Target, the 5'-deoxynucleotidase HDDC2: RNLLQFLRAGQFKRVPRTGWVYRNVERPESVSDHMYRMAVMALVTKDDHLNKDRCVRLALVHDMAECIVGDIAPADNIPKEEKHRREEEAMKRLTQLLSKDLGKELYELWEEYETQSSAEAKFVKQLDQCEMILQASEYEDLENKPGRLQDFYDSTAGKFHHPEIVQLVSELEAERNANIAAAAAAAAT

Starting minibinder, 64 residues: QKRLGLAESMMLIRRYERRFRRTGESAQTVADAFMAEARRIDPDISDEIKTALRGYLEHLQAQQ

The predicted pose of the binder on its target:
Amino acid sequence: RNLLQFLRAGQFKRVPRTGWVYRNVERPESVSDHMYRMAVMALVTKDDHLNKDRCVRLALVHDMAECIVGDIAPADNIPKEEKHRREEEAMKRLTQLLSKDLGKELYELWEEYETQSSAEAKFVKQLDQCEMILQASEYEDLENKPGRLQDFYDSTAGKFHHPEIVQLVSELEAERNANIAAAAAAAAT
Amino acid sequence: QKRLGLAESMMLIRRYERRFRRTGESAQTVADAFMAEARRIDPDISDEIKTALRGYLEHLQAQQ
Repeated sequence: RNLLQFLRAGQFKRVPRTGWVYRNVERPESVSDHMYRMAVMALVTKDDHLNKDRCVRLALVHDMAECIVGDIAPADNIPKEEKHRREEEAMKRLTQLLSKDLGKELYELWEEYETQSSAEAKFVKQLDQCEMILQASEYEDLENKPGRLQDFYDSTAGKFHHPEIVQLVSELEAERNANIAAAAAAAAT
Repeated sequence: QKRLGLAESMMLIRRYERRFRRTGESAQTVADAFMAEARRIDPDISDEIKTALRGYLEHLQAQQ
């Protein structure tokens, strides 16, 4: 097994997030950009009932398979079972490049996320969707096109439950709605 | 005593990220300013958060 071969196989910095590519975002974030910001968000929670180190590791591992199979977006219409099968095969290939113990550890983190078997995995799933709408708002700001990516926000309906994440989403939506209203007012004069 | 959580931290980070993009200041300068304000709000805030923000700002800079 070769660590260098593992790092090269998981070209984390070069796999773009497919949802942004489909919407013609000029410089779409990579899978690694997404995972890194999720890890930062996990570090700043004040929820003392969560294991922060576990949340960070889950954030970094949960999408590693996408470096091999690519980011499978909802718009690809791939059944969840087939997506899981492709990602499981990719995780096996990727972890086989590592020592037996390390490979087992990373695979178990990925499996914990996939099965949503812990409070940490459930929290990280919400971070995944929260990071997506944070990124969408930034693209709207950069493009000066308020509201352009509304469908990404709509896709998160009913999915946020953690009190801190609910608060963040509420504040983000308030800021975004003000920007949309300001743009509408400016257009009317 | 107030403590910065996820929502408060991310909204503060967004303000400093905008400053970083707008002013051309180094990632270290912006992270230091962020941390100074964050510590005034939450004196017990960890240096781990500063390190994470600096790394993120440097990551953004590398993409430009």

The target site is mostly helical, with a hydrophobic patch (M41, V44, L168), an acidic cluster (E138, D141, E175) and an aromatic residue, Y36. The binder meets it mainly through helices 1 and 3. However plausible, all structures and binding effects here are computed, not measured. Each step alters the template, the best design so far.

## Step 1: L4Y and S9D

Does the L4Y/S9D variant retain less predicted affinity than the starting template?

Prediction: Yes, it retains less. Binder S9 rests against target V44, which D9 only grazes, perhaps because a charge suits that nonpolar neighbour poorly. In the binder's opening loop, Y4 stays peripheral, while R3 loses its salt bridge to target D48.

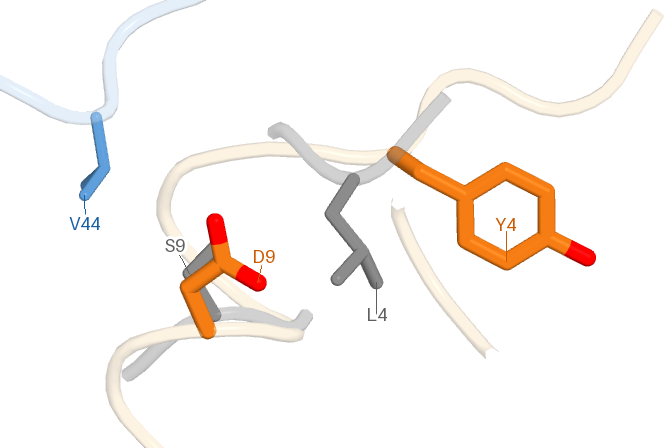
S9D and L4Y near target V44, with old side chains gray, new ones orange and target residues blue. Dashes in these pictures mark polar contacts in a single prediction; the text follows the consensus of the predictions, so the two can differ.

## Step 2: G5Q and L6V

Which word fits modelled binding with G5Q and L6V: stronger or weaker?

Prediction: Weaker, by far. Binder L6 nestles among target M41, I165 and L168. Valine may be too short, or the loop may need glycine's flexibility, but the variant cannot be placed reliably.

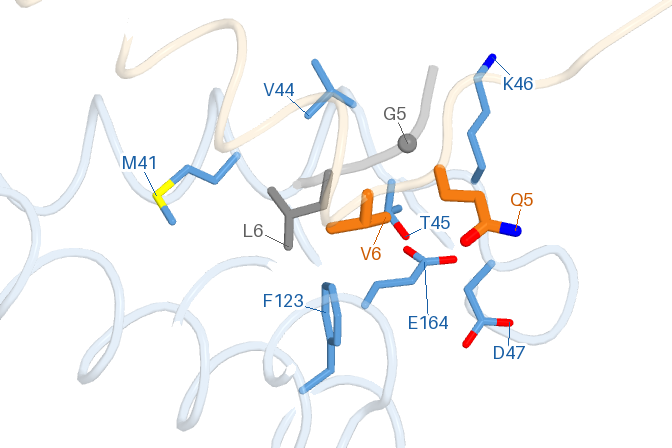
L6V and G5Q with target M41, V44, F123 and E164.

## Step 3: Q28E and V30I

Do Q28E and V30I give the target a stronger predicted partner?

Prediction: No, a roughly equivalent one, so the template stays. Both positions lie on binder helix 2, without lasting target contact before or after.

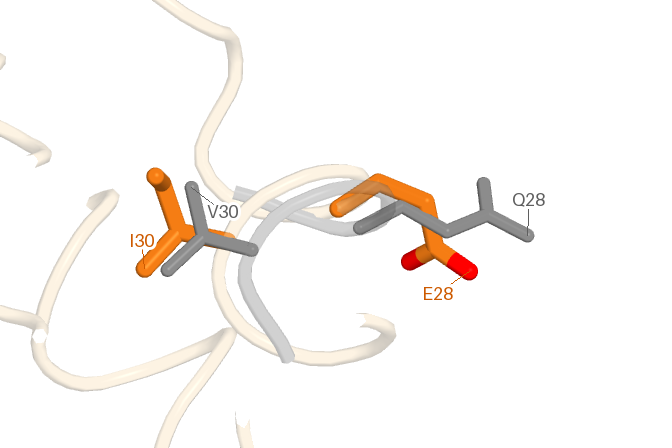
Q28E and V30I, with no target residue nearby.

## Step 4: R14F and Y56E

Is the R14F/Y56E variant expected to retain less affinity than the template?

Prediction: Yes, far less. Binder R14 forms salt bridges with target E138 and E175, and binder Y56 leans on target Y36. The variant has no dependable placement, and losing either the charge or the ring could be responsible.

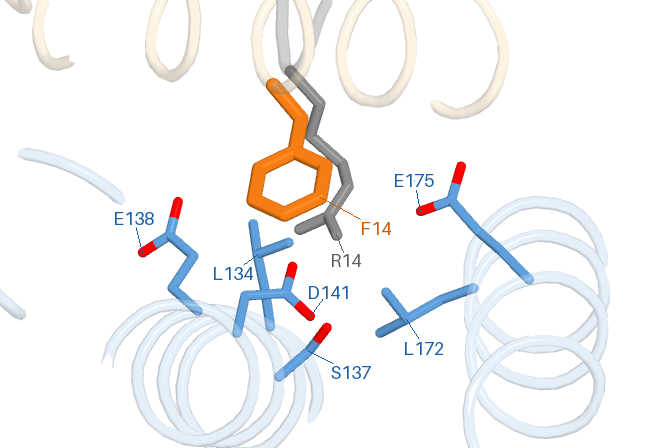
R14F with target L134, S137, E138 and E175.

## Step 5: E37D and E58Q

Is computed binding stronger or weaker with E37D and E58Q?

Prediction: Neither; about equal, and the pair is not kept. Shortening an acid on binder helix 2 and neutralizing one on helix 3 alters no steady contact.

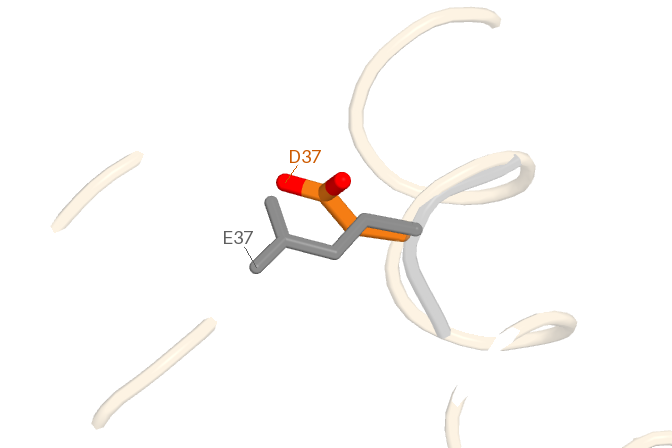
E37D, with no target residue nearby.

## Step 6: K2Q and E58R

Can you tell whether K2Q and E58R make a stronger predicted partner?

Prediction: Yes, a stronger one, which becomes the template. The binder's loop loses a positive charge and helix 3 gains one. Neither position steadily touches the target, so contacts do not explain the gain.

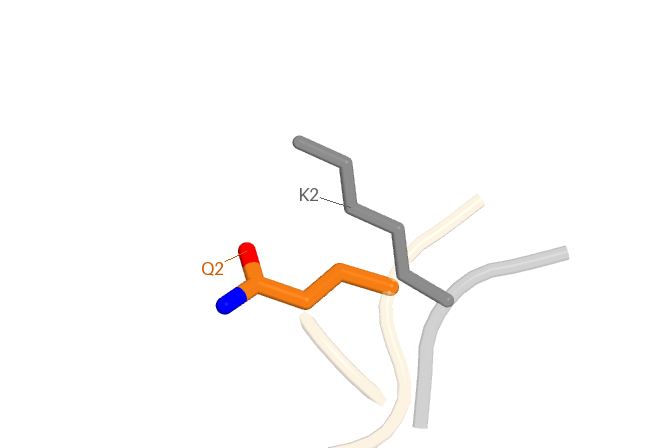
K2Q, with no target residue nearby.

## Step 7: R3A and M10V

Does the R3A/M10V variant hold less modelled affinity than the template?

Prediction: Yes, less. Binder A3 gives up arginine's contact with target K46. On helix 1, M10 spans target R37, M41 and L168, whereas V10 reaches only L168, suggesting that length matters, though either loss could count.

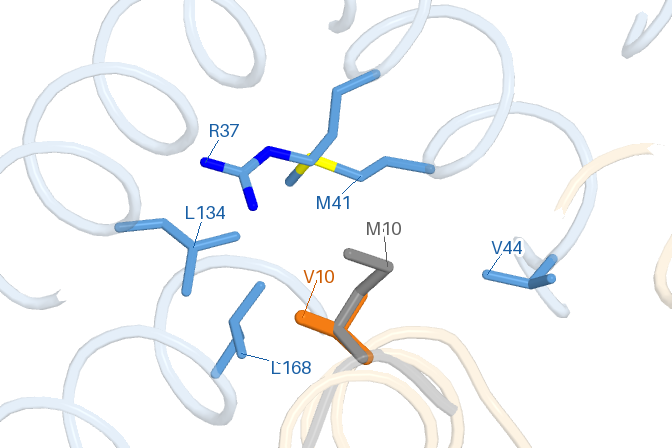
M10V with target R37, M41 and L168.

## Step 8: S9V and M11K

Pick the word for predicted binding with S9V and M11K: stronger or weaker?

Prediction: Weaker. Binder V9 keeps serine's contact with target V44, but K11 loses methionine's packing against target L168, and binder R14 lets go of target S137 and E138. Lysine's charge may suit this partly nonpolar spot poorly.

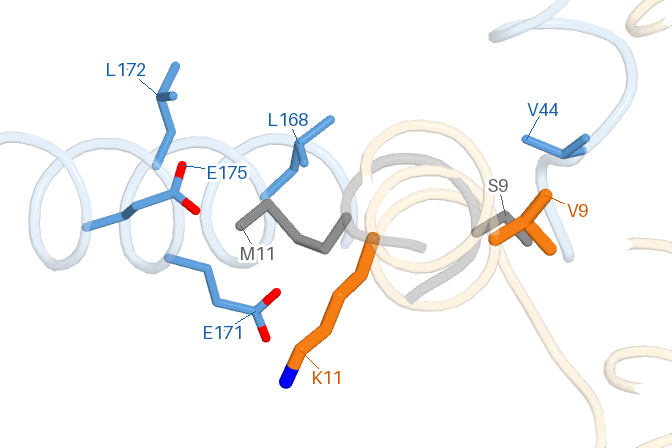
M11K and S9V with target V44, L168 and E171.

## Step 9: S9L and R18M

Would you expect S9L and R18M to give the target a stronger partner?

Prediction: No, a far weaker one. Binder M18 touches target L142 but cannot replace arginine's salt bridges to target D141 and E175. Binder L9 still meets target V44, yet nearby binder L6 loses its backbone hydrogen bonds, so both ends of helix 1 may suffer.

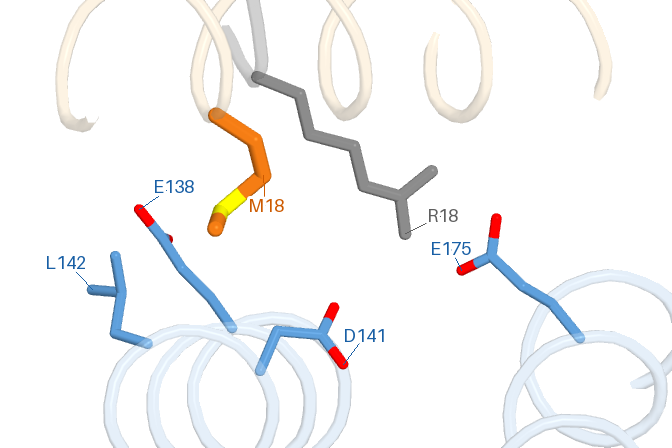
R18M with target D141, L142 and E175.

## Step 10: L4Q and Q63D

Do L4Q and Q63D leave less computed affinity than the template has?

Prediction: Yes, far less. Binder position 4 stays marginal. At the end of helix 3, Q63 hydrogen-bonds through its backbone to target R27, whereas D63 sits near target D33. Repulsion between the acids plausibly contributes.

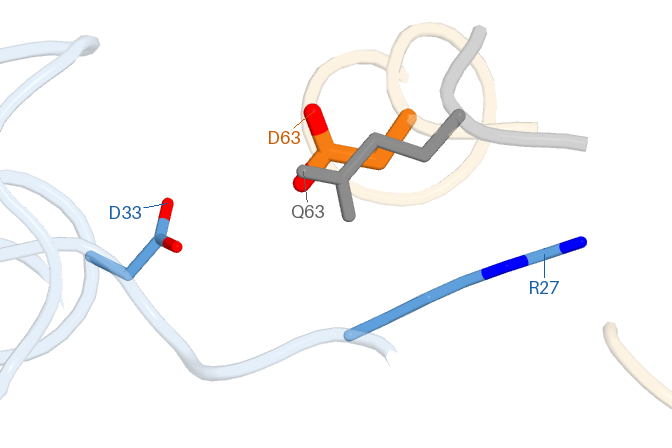
Q63D with target R27 and D33.

## Step 11: R14M and E48V

Stronger or weaker: how is the R14M/E48V variant predicted to bind?

Prediction: Weaker. Binder M14 keeps arginine's contact with target L134 but loses the bonds to target S137, E138, D141 and E175. Binder position 48 only brushes target L43 either way, so the missing polar bonds seem the likelier cause.

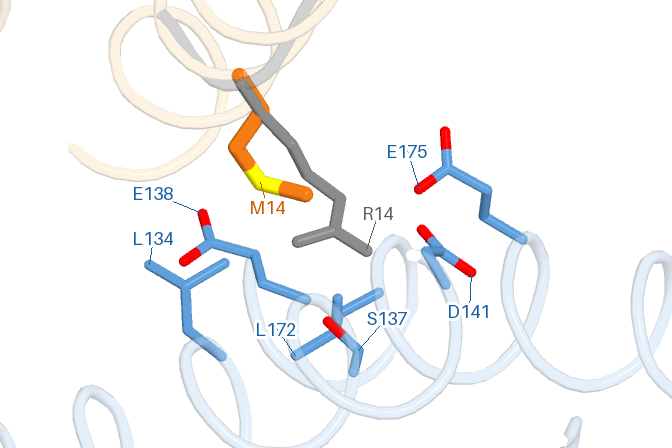
R14M with target L134, S137, E138, D141 and E175.

## Step 12: E17L and G55D

Do E17L and G55D offer the target a stronger modelled partner?

Prediction: Yes, a stronger one, and both enter the template. Binder E17 sits near target E138, while L17 makes no lasting contact, so relief of repulsion may help. Binder D55, like the glycine, only skims target Y36, and binder Q2 takes over from R3 against target K46.

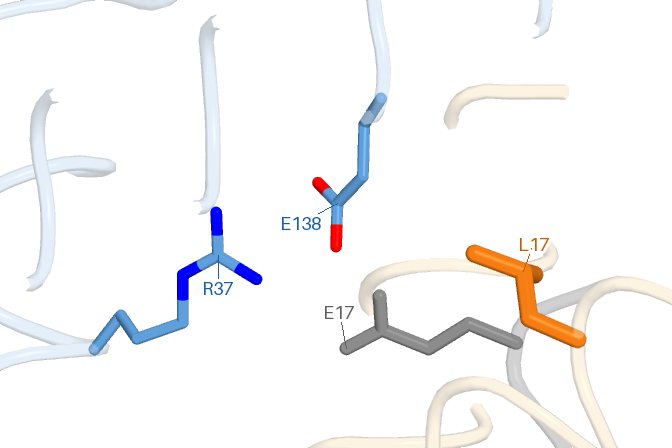
E17L with target R37 and E138.

## Step 13: R21I and Y56Q

Does the R21I/Y56Q variant retain less predicted affinity?

Prediction: Yes, far less. Binder Y56 lies against target Y36, R37 and V40 and hydrogen-bonds to that arginine, while Q56 hardly reaches the surface. Binder I21 loses only a faint touch on target L142, so the missing ring probably matters more.

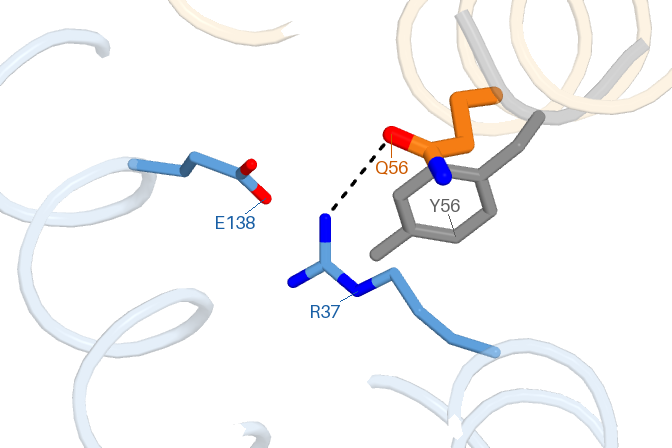
Y56Q with target R37 and E138, the old binder laid onto the new pose.

## Step 14: L6Y and A7I

Which describes expected binding with L6Y and A7I: stronger or weaker?

Prediction: Much weaker. Binder L6 and A7 both fit against target L168 at the start of helix 1. Larger side chains may crowd this patch, although no trustworthy structure emerges to show it.

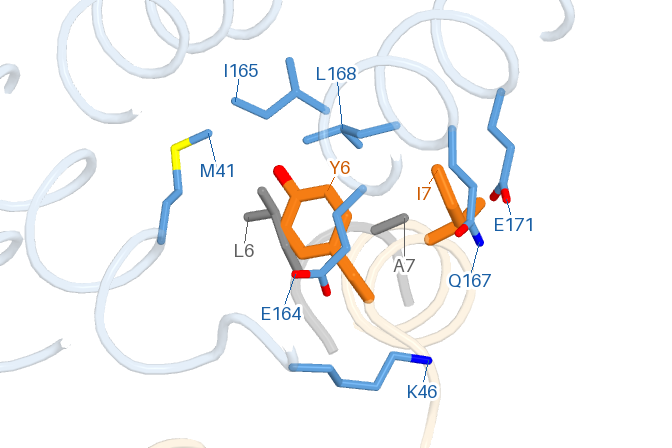
L6Y and A7I laid onto the earlier design's pose, with target M41, E164, Q167 and L168.

## Step 15: L6I and T51A

Could L6I and T51A give the target a stronger predicted partner?

Prediction: Yes, a stronger one, and both are kept. Binder I6 holds on to target M41 and E164 and trades target V44 and L168 for T45 and F123. Binder position 51 stays off the interface, so isoleucine's different branching is the likelier, though unproven, cause.

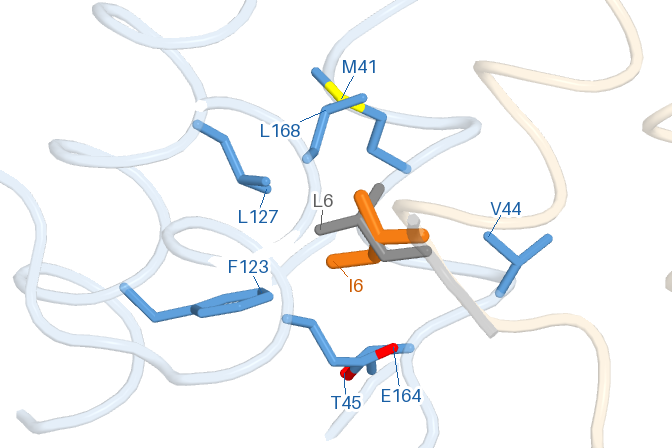
L6I with target M41, V44, T45, F123, E164 and L168.

## What the target wants

The best design carries K2Q, L6I, E17L, T51A, G55D and E58R, and is predicted to bind far better than the start: QQRLGIAESMMLIRRYLRRFRRTGESAQTVADAFMAEARRIDPDISDEIKAALRDYLRHLQAQQ

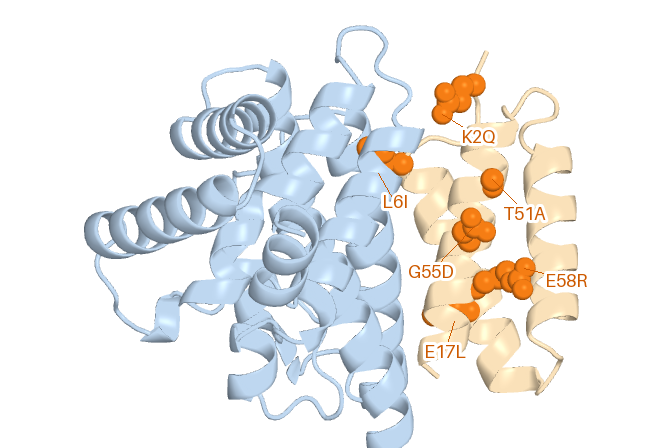
The final complex, target pale blue and binder pale orange, with side chains that differ from the start as orange spheres.

Because substitutions come in pairs, each position's role is an inference. The predictions favor a hydrophobic face on binder helix 1, with isoleucine at 6, a small residue at 7 and long methionines at 10 and 11, covering the patch around target M41 and L168. They also favor arginines at binder 14 and 18 against the acidic cluster, and tyrosine at binder 56 beside target Y36.

They disfavor acids at binder 17 and 63, near target E138 and D33. They also argue against removing either arginine, replacing the ring at binder 56 with glutamate or glutamine, or changing the size of the side chain at binder 6.